Tuning a minibinder against MYB transcription factor 28

The target is MYB transcription factor 28, a plant protein from the rosids. Its sequence, which may cover only one domain, is: MSRKPCCVGEGLKKGAWTTEEDKKLISYIHEHGEGGWRDIPQKAGLKRCGKSCRLRWTNYLKPEIKRGEFSSEEEQIIIMLHASRGNKWSVIARHLPRRTDNEIKNYWNTHLKKRLIEQGTDPVTHKPLASNTNPSYCT

The site is mostly helical, with some neighbouring loops, and the binder is a 63-residue miniprotein that starts as: QFSSKSIAKMRKVFESFIESGEDEEAFEKILEFIRRKAKQHGSEELEELLRELEEEYEAFKQQ

Structure prediction before any mutation:
Amino acid sequence: MSRKPCCVGEGLKKGAWTTEEDKKLISYIHEHGEGGWRDIPQKAGLKRCGKSCRLRWTNYLKPEIKRGEFSSEEEQIIIMLHASRGNKWSVIARHLPRRTDNEIKNYWNTHLKKRLIEQGTDPVTHKPLASNTNPSYCT
Amino acid sequence: QFSSKSIAKMRKVFESFIESGEDEEAFEKILEFIRRKAKQHGSEELEELLRELEEEYEAFKQQ
Repeated sequence: MSRKPCCVGEGLKKGAWTTEEDKKLISYIHEHGEGGWRDIPQKAGLKRCGKSCRLRWTNYLKPEIKRGEFSSEEEQIIIMLHASRGNKWSVIARHLPRRTDNEIKNYWNTHLKKRLIEQGTDPVTHKPLASNTNPSYCT
Repeated sequence: QFSSKSIAKMRKVFESFIESGEDEEAFEKILEFIRRKAKQHGSEELEELLRELEEEYEAFKQQ
């Protein structure tokens, strides 16, 4: 039996999306990518129509997630400025208008330092680490 | 990955350092960073950026 416009009359009202619903949508899109909005409610376990999922993602979740993530451009600028100025986070933040010095410091300490070490760079001196090894594995 | 946006931002930071009167050590560290990344990634775009910034810095020093 064919259906009418999506989500009408199934107890699906205009209601605030819950954190649990947001979580389901975010997790699904993270694993499978955007698109296929008609099928997403069923596949993500949501009682929302595809249009509601698409609108929630594009208008609220994606902008919030994107604002929280550092872009590759921002990362490269942070690393460059850190090589030049060290832990002067307020100075670095002046060149990153979307970010506070605390955000940059936290991102450095939780992500960028580790990445530099994995790439063979000393995060203090910004010079190659002394170890040279056969590329059998790294972690 | 060094996109054209990333390269443009690096140039703006360097030019901001010139305008603010940063010391020579800060400039040299930025130039060394770019030089190392250009070698590491084999990037012609970074090598061209490096050449442009070195010329700009030498001209600035002669003022």

On the target, the site combines nonpolar residues (Ile77, Ile79, Met80, Leu81, Ala83) with polar and charged ones (Glu73, Gln76, Ser84, Arg85, Arg94, His95, His126). Every residue numbered above 63 here is the target's, and the rest are the binder's. All structures and binding outcomes are computer predictions based on how a model rates the interface, and none is measured. Each mutant is made from the running best and compared with it.

Problem: Binder Glu22 forms a salt bridge with target Arg85, Ala26 makes a backbone hydrogen bond to Ser84, and Ile34 grazes Met80. What does E22F+A26E+I34N do?

Solution: It scores far below the starting design, with no reliable placement on the target. Losing the charge pair may contribute, but the three mutations cannot be separated.

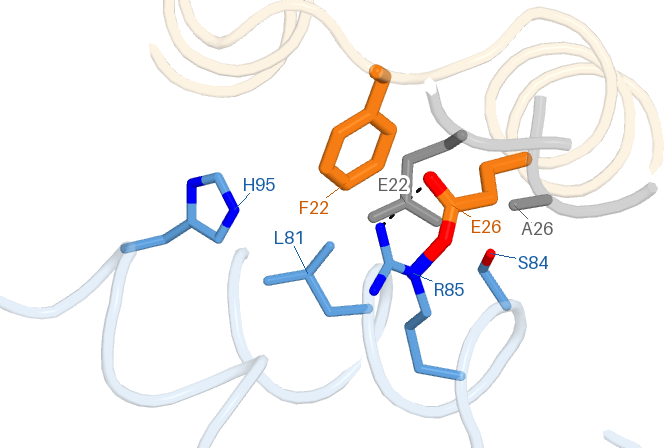
A26E and E22F near target Leu81, Ser84, Arg85 and His95, with old side chains gray, new ones orange and target residues blue. Each close-up shows one of several predicted models, with close polar atoms joined by dashes; a bond that most other predictions lack is treated as absent in the text.

Problem: Binder Gln1 makes a backbone hydrogen bond to Gln76, Glu22 pairs with Arg85, and Phe33 rests on Ile79 and Met80. How does Q1S+E22Q+F33I fare?

Solution: Predicted affinity decreases sharply, and the binding mode is uncertain. Removing both a charge and an aromatic ring plausibly weakens two anchors at once.

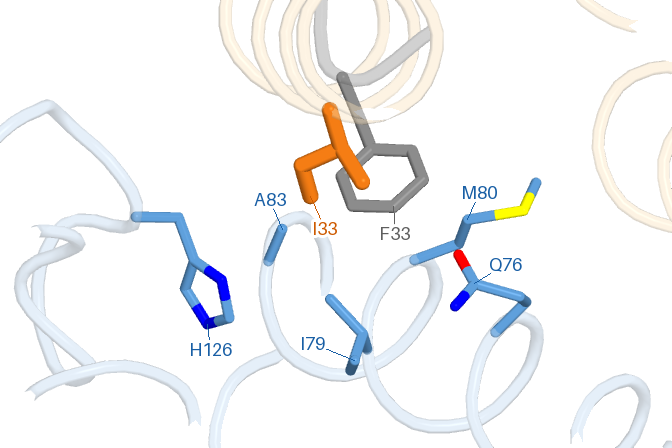
F33I beside target Gln76, Ile79, Met80, Ala83 and His126.

Problem: Ile30, in the binder's second helix, lies against Met80 and Ser84. What follows from I30V?

Solution: Computed binding goes down. Valine keeps Met80 but loses Ser84, and the hydrogen bonds from binder Gln1, Ser6 and Ala26 disappear. Being one carbon shorter, it may change how the helices sit.

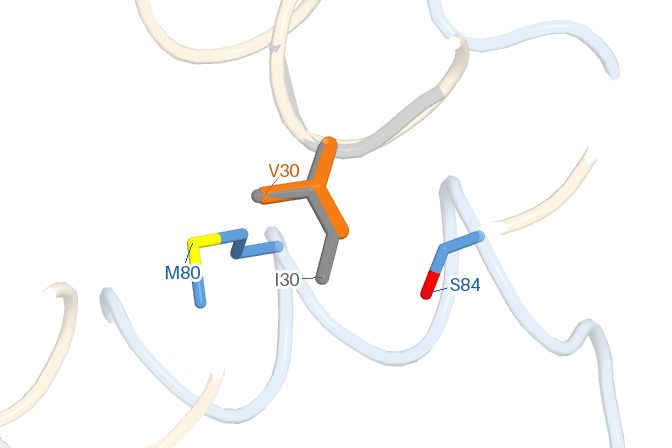
I30V with target Met80 and Ser84.

Problem: Phe2, in the binder's opening loop, leans on Gln76. What happens with F2Y?

Solution: Predicted affinity increases, making this the running best. Tyrosine keeps the Gln76 contact, and binder Phe33 now also reaches Ala83. No hydrogen bond to the target appears for the added hydroxyl, so the benefit may be indirect.

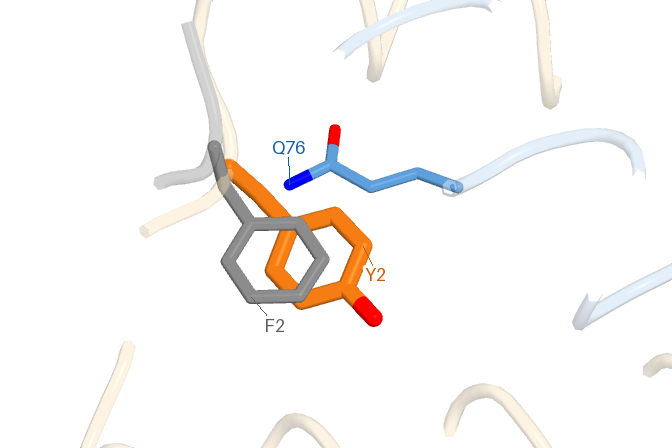
F2Y next to target Gln76.

Problem: Lys29, in the binder's second helix, touches Ser84. Does K29R change anything?

Solution: The mutant scores about level with the running best and is set aside. Arginine keeps the contact and adds a hydrogen bond to the Ser84 backbone, with no evident payoff.

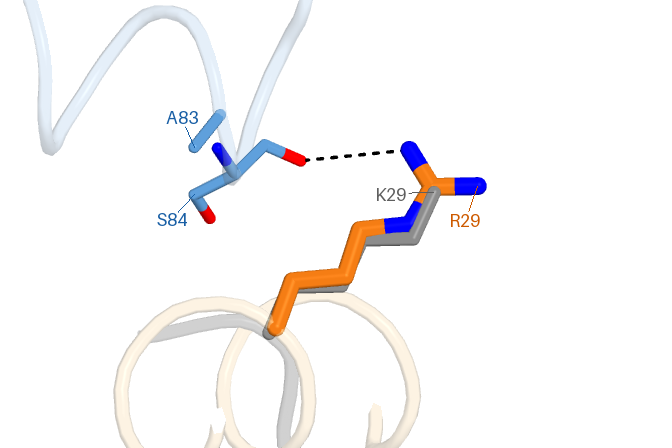
K29R with target Ala83 and Ser84.

Problem: Binder Gln1 bonds through its backbone to Gln76, loop residue Gly21 has no steady partner, and Lys29 meets Ser84. What about Q1P+G21R+K29R?

Solution: Computed binding goes up, and all three mutations carry forward. Pro1 keeps the backbone bond, Arg21 makes no lasting contact, and Arg29 lies across Ala83 and Ser84. Since K29R alone is neutral, the gain likely involves one or both loop changes, though their contacts do not explain it.

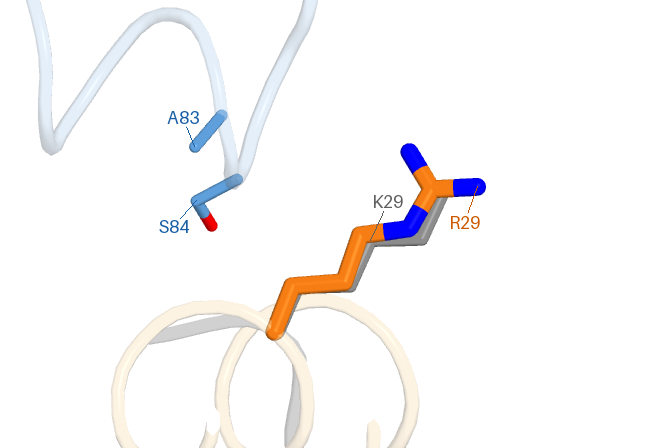
The K29R part of this mutant, beside target Ala83 and Ser84.

Problem: Binder Tyr2 sits against Gln76. Where does Y2Q land?

Solution: Far below the running best, with no dependable bound arrangement. Phenylalanine and tyrosine both support the modelled interface, suggesting that a broad ring matters here.

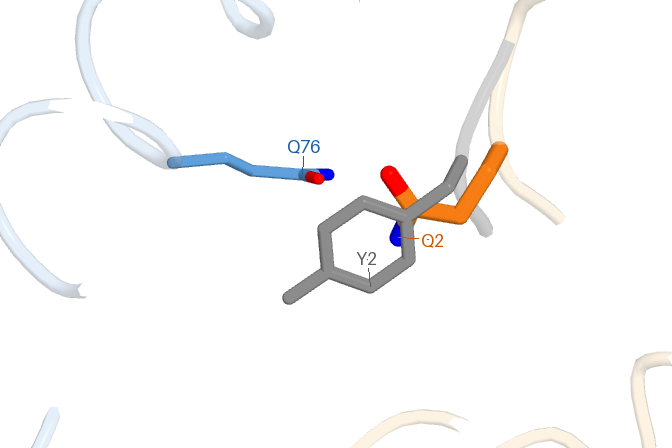
Y2Q next to target Gln76.

Problem: Lys9, in the binder's first helix, touches Ile77 and hydrogen-bonds to the His95 backbone. Ile34 contacts Met80, and Arg36 skims the target loop from His126 to Pro128. What does K9N+I34T+R36N do?

Solution: Predicted affinity decreases steeply, and the model cannot settle on a complex. Asparagine may be too short to replace lysine, though any of the three mutations could be responsible.

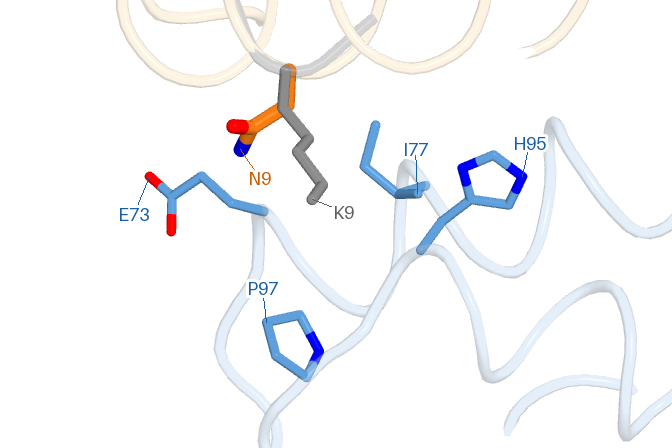
K9N, overlaid on the earlier design's pose, with target Glu73, Ile77, His95 and Pro97.

Problem: Binder Tyr2 rests on Gln76, Ser6 hydrogen-bonds to it, and Arg36 brushes the His126 loop. How does Y2H+S6D+R36H compare?

Solution: It scores far below the running best, and its placement is unclear. Changing two partners of Gln76 together is one possible cause.

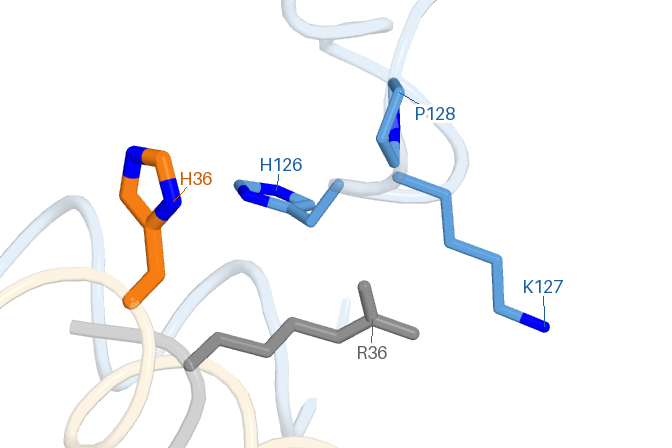
R36H near target His126, Lys127 and Pro128.

Problem: Binder Ser6 bonds to Gln76, Phe33 covers Ile79, Met80 and Ala83, and Arg36 grazes the His126 loop. What comes of S6D+F33L+R36L?

Solution: Computed binding goes down a long way, leaving no trustworthy structure. Aspartate may be repelled by target Glu73, and leucine offers less surface than phenylalanine, but neither mutation is tested alone.

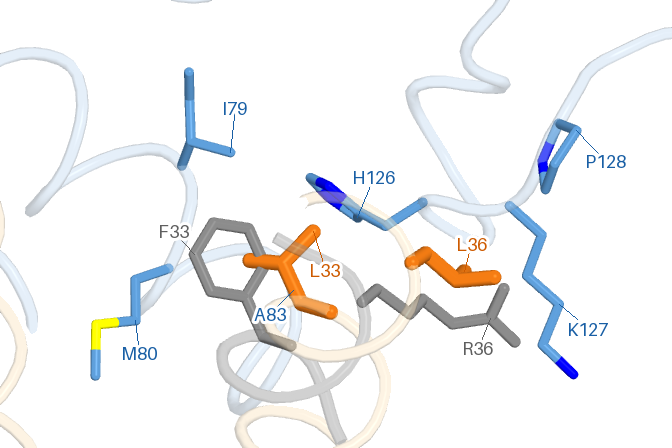
F33L and R36L with target Ile79, Met80, Ala83, His126, Lys127 and Pro128.

Problem: Binder Ser6 hydrogen-bonds to Gln76, while Asp23 in the loop and Leu31 in the second helix have no steady target contact. What does S6T+D23P+L31I bring?

Solution: It scores above the running best and replaces it. Thr6 keeps the bond and also presses against Gln76, Pro23 just reaches Arg85, and Ile31 stays off the interface. Binder Lys5 gains a salt bridge to Glu73, while Ser3 loses its bond there and Phe17 loses a contact with Arg85. Threonine's extra methyl or a stiffer loop could each help.

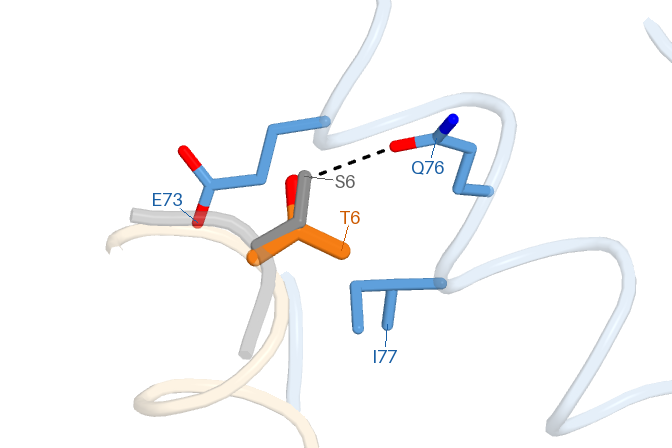
S6T among target Glu73, Gln76 and Ile77.

Problem: Phe33, in the binder's second helix, spans Ile79, Met80 and Ala83. What is the effect of F33M?

Solution: Predicted affinity decreases greatly. Methionine keeps Met80 and Ala83 but misses Ile79. Binder Pro1 and Thr6 lose their bonds to Gln76 and Lys5 its salt bridge, although Tyr2 gains a bond to Gln76 and Arg36 contacts Pro128. The rigid ring probably helps seat the whole binder.

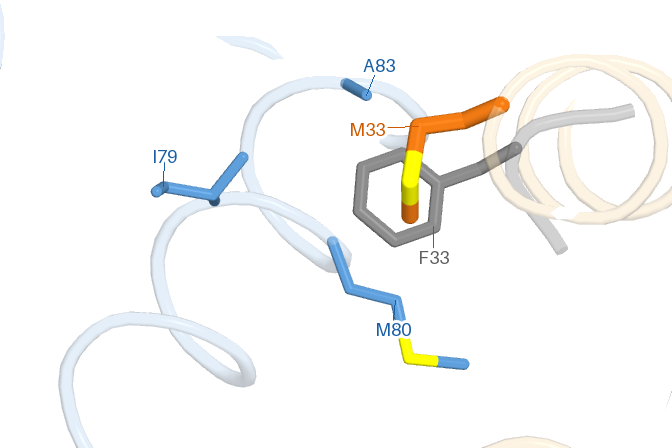
F33M against target Ile79, Met80 and Ala83.

Problem: Phe17, in the binder's first helix, contacts Leu81 and His95. Pro23 skims Arg85, and Arg29 lies on Ala83 and Ser84. How does F17Y+P23V+R29Y do?

Solution: Computed binding goes down heavily. Tyr17 keeps Leu81 but leaves His95, touching and hydrogen-bonding to Ser84 and Arg85. Val23 has no steady contact, and Tyr29 keeps arginine's partners. The new bonds may not repay the lost His95 packing or loop stiffness.

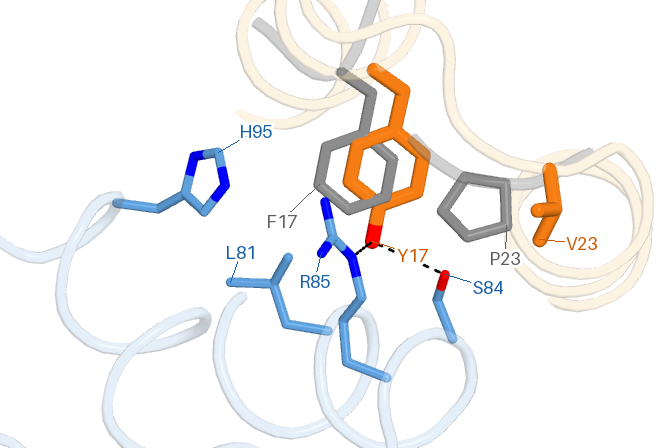
F17Y and P23V near target Leu81, Ser84, Arg85 and His95.

Problem: Binder Thr6 engages Gln76, Lys9 meets Ile77 and His95, and Glu22 now pairs with both Arg85 and Arg94. What happens with T6H+K9I+E22W?

Solution: The mutant scores far below the running best and has no convincing docked position. Disrupting polar links in three places is a likely reason.

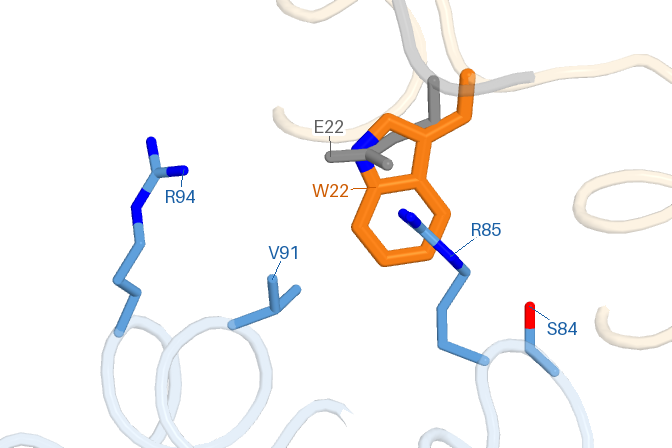
E22W with target Ser84, Arg85, Val91 and Arg94.

Problem: Ser20, at the end of the binder's first helix, has no regular target partner. What does S20D do?

Solution: Predicted affinity is essentially unchanged, so Ser20 stays. Aspartate only grazes Arg94, probably too loosely for its charge to help, and binder Phe17 picks up Ser84.

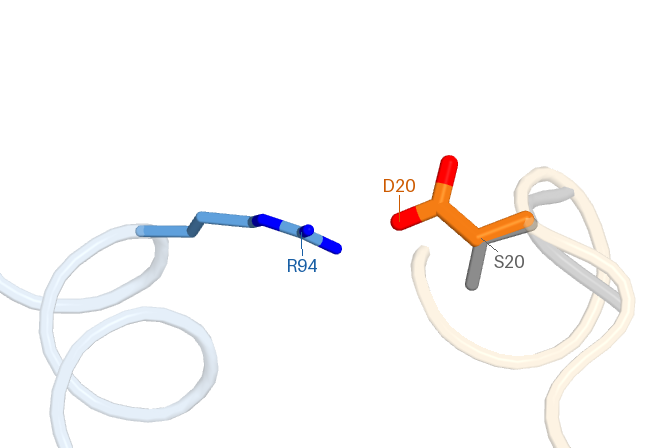
S20D near target Arg94.

Problem: Glu22, in the loop after the binder's first helix, bridges Arg85 and Arg94. How does E22D fare?

Solution: It scores below the running best. Aspartate pairs only with Arg85, and binder Lys5 loses Glu73, while Phe17 gains Arg85. The charge is the same, so glutamate's extra reach appears to matter.

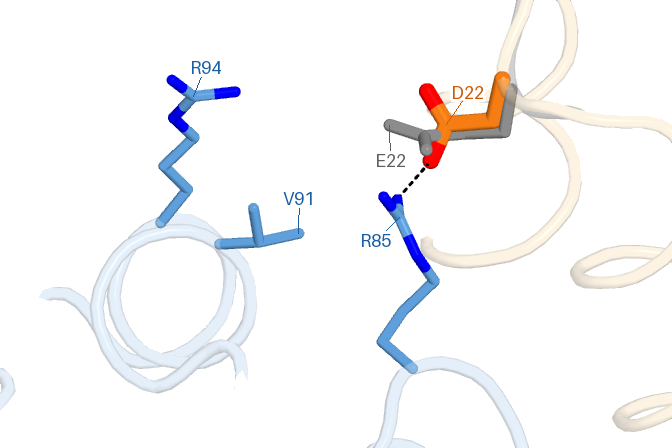
E22D with target Arg85, Val91 and Arg94.

Problem: Binder Thr6 bonds to Gln76, while Pro23 and Ile34 lightly touch Arg85 and Met80, respectively. What about T6N+P23K+I34F?

Solution: Computed binding goes down sharply, with no well-defined complex. A poorer fit at Gln76, a positive charge near Arg85 or crowding at Met80 could each contribute.

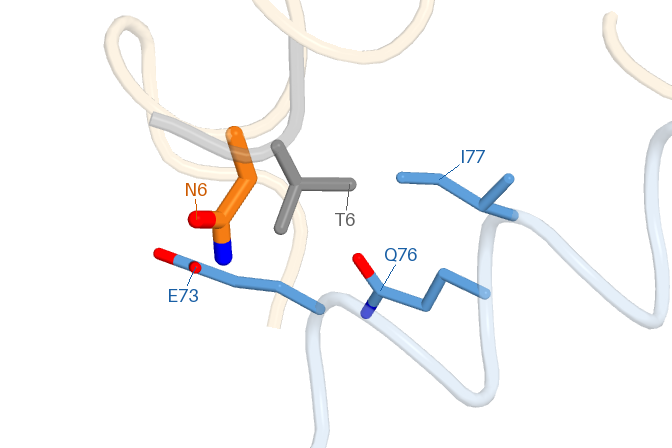
T6N beside target Glu73, Gln76 and Ile77.

Problem: Binder Lys5 pairs with Glu73, Glu22 pairs with Arg85 and Arg94, and Arg36 hydrogen-bonds to the His126 backbone. Where does K5P+E22S+R36K land?

Solution: Far below the running best, and the model cannot place it reliably. The mutations remove salt-bridging side chains at both ends of the site, and proline may also disturb the first helix.

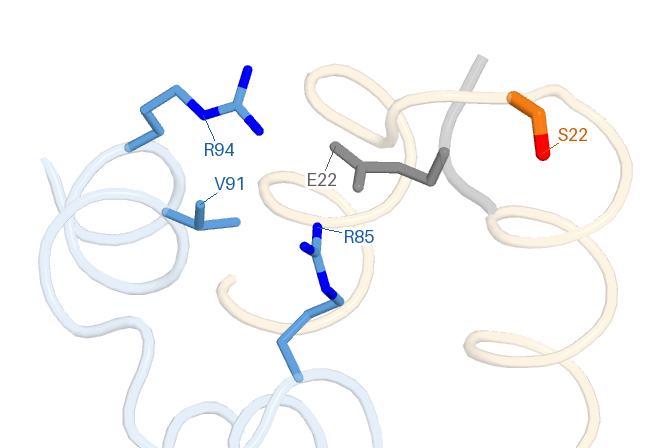
E22S, overlaid on the earlier design's pose, with target Arg85, Val91 and Arg94.

Problem: In the binder's first helix, Lys5 pairs with Glu73 and Met10 touches Met80. Glu24, in the second, has no steady contact. What does K5R+M10F+E24L do?

Solution: Computed binding holds about steady, and the mutant is not kept. Arg5 preserves the salt bridge, Phe10 reaches Ile77 as well as Met80, and Leu24 finds no partner. Binder Phe17 gains Arg85 while Pro1 loses its bond to Gln76, so gains and losses may cancel.

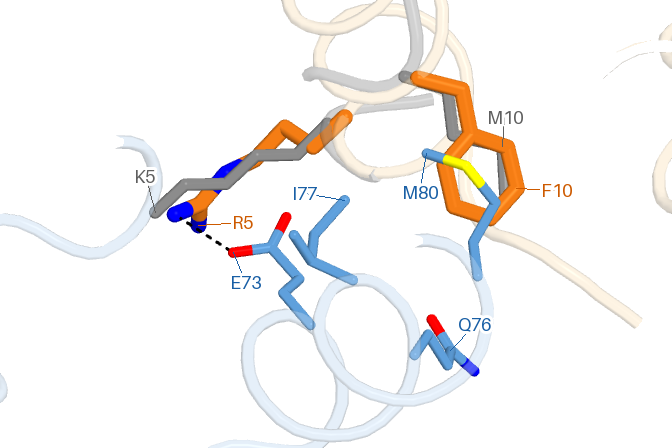
M10F and K5R with target Glu73, Gln76, Ile77 and Met80.

The overall best design carries Q1P+F2Y+S6T+G21R+D23P+K29R+L31I. It scores far above the start, and its interface is predicted with confidence. Its sequence is: PYSSKTIAKMRKVFESFIESREPEEAFERIIEFIRRKAKQHGSEELEELLRELEEEYEAFKQQ

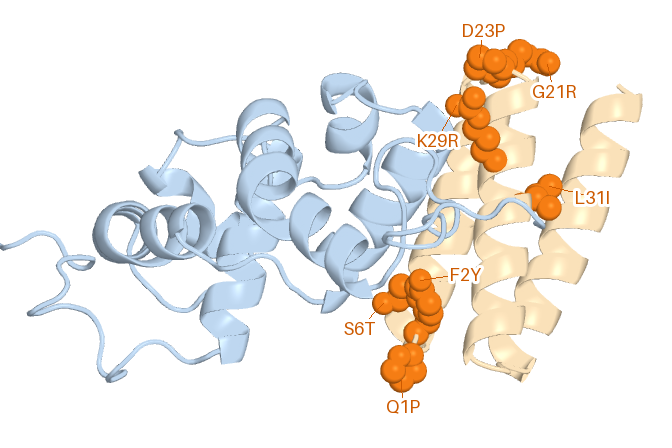
The whole final complex, with the target pale blue, the binder pale orange and side chains that differ from the start as orange spheres.

Against this target, the predictions favor a nonpolar centre with polar links on either side. Binder Met10, Val13 and Phe17 together cover target Met80, Leu81 and His95. Single mutations favor phenylalanine over methionine at position 33, across Ile79, Met80 and Ala83, and isoleucine over valine at 30, beside Ser84.

On one side, the predictions favor a ring at binder position 2, preferably tyrosine, and a small hydroxyl side chain at 6, both facing Gln76, plus a positive residue at 5 for Glu73. On the other, they favor glutamate at 22, long enough to reach both Arg85 and Arg94. The long side chains of binder Lys9 and Arg36 reach the target's backbone at His95 and His126. The evidence for positions 5, 6, 9 and 36 is less certain, because they change only in combination.

The changes to avoid, by these predictions, are removing the ring at 2 or 33, trimming Ile30, and shortening Glu22 or, probably, removing its charge. An extra hydrogen bond is not enough reason to expect tighter binding.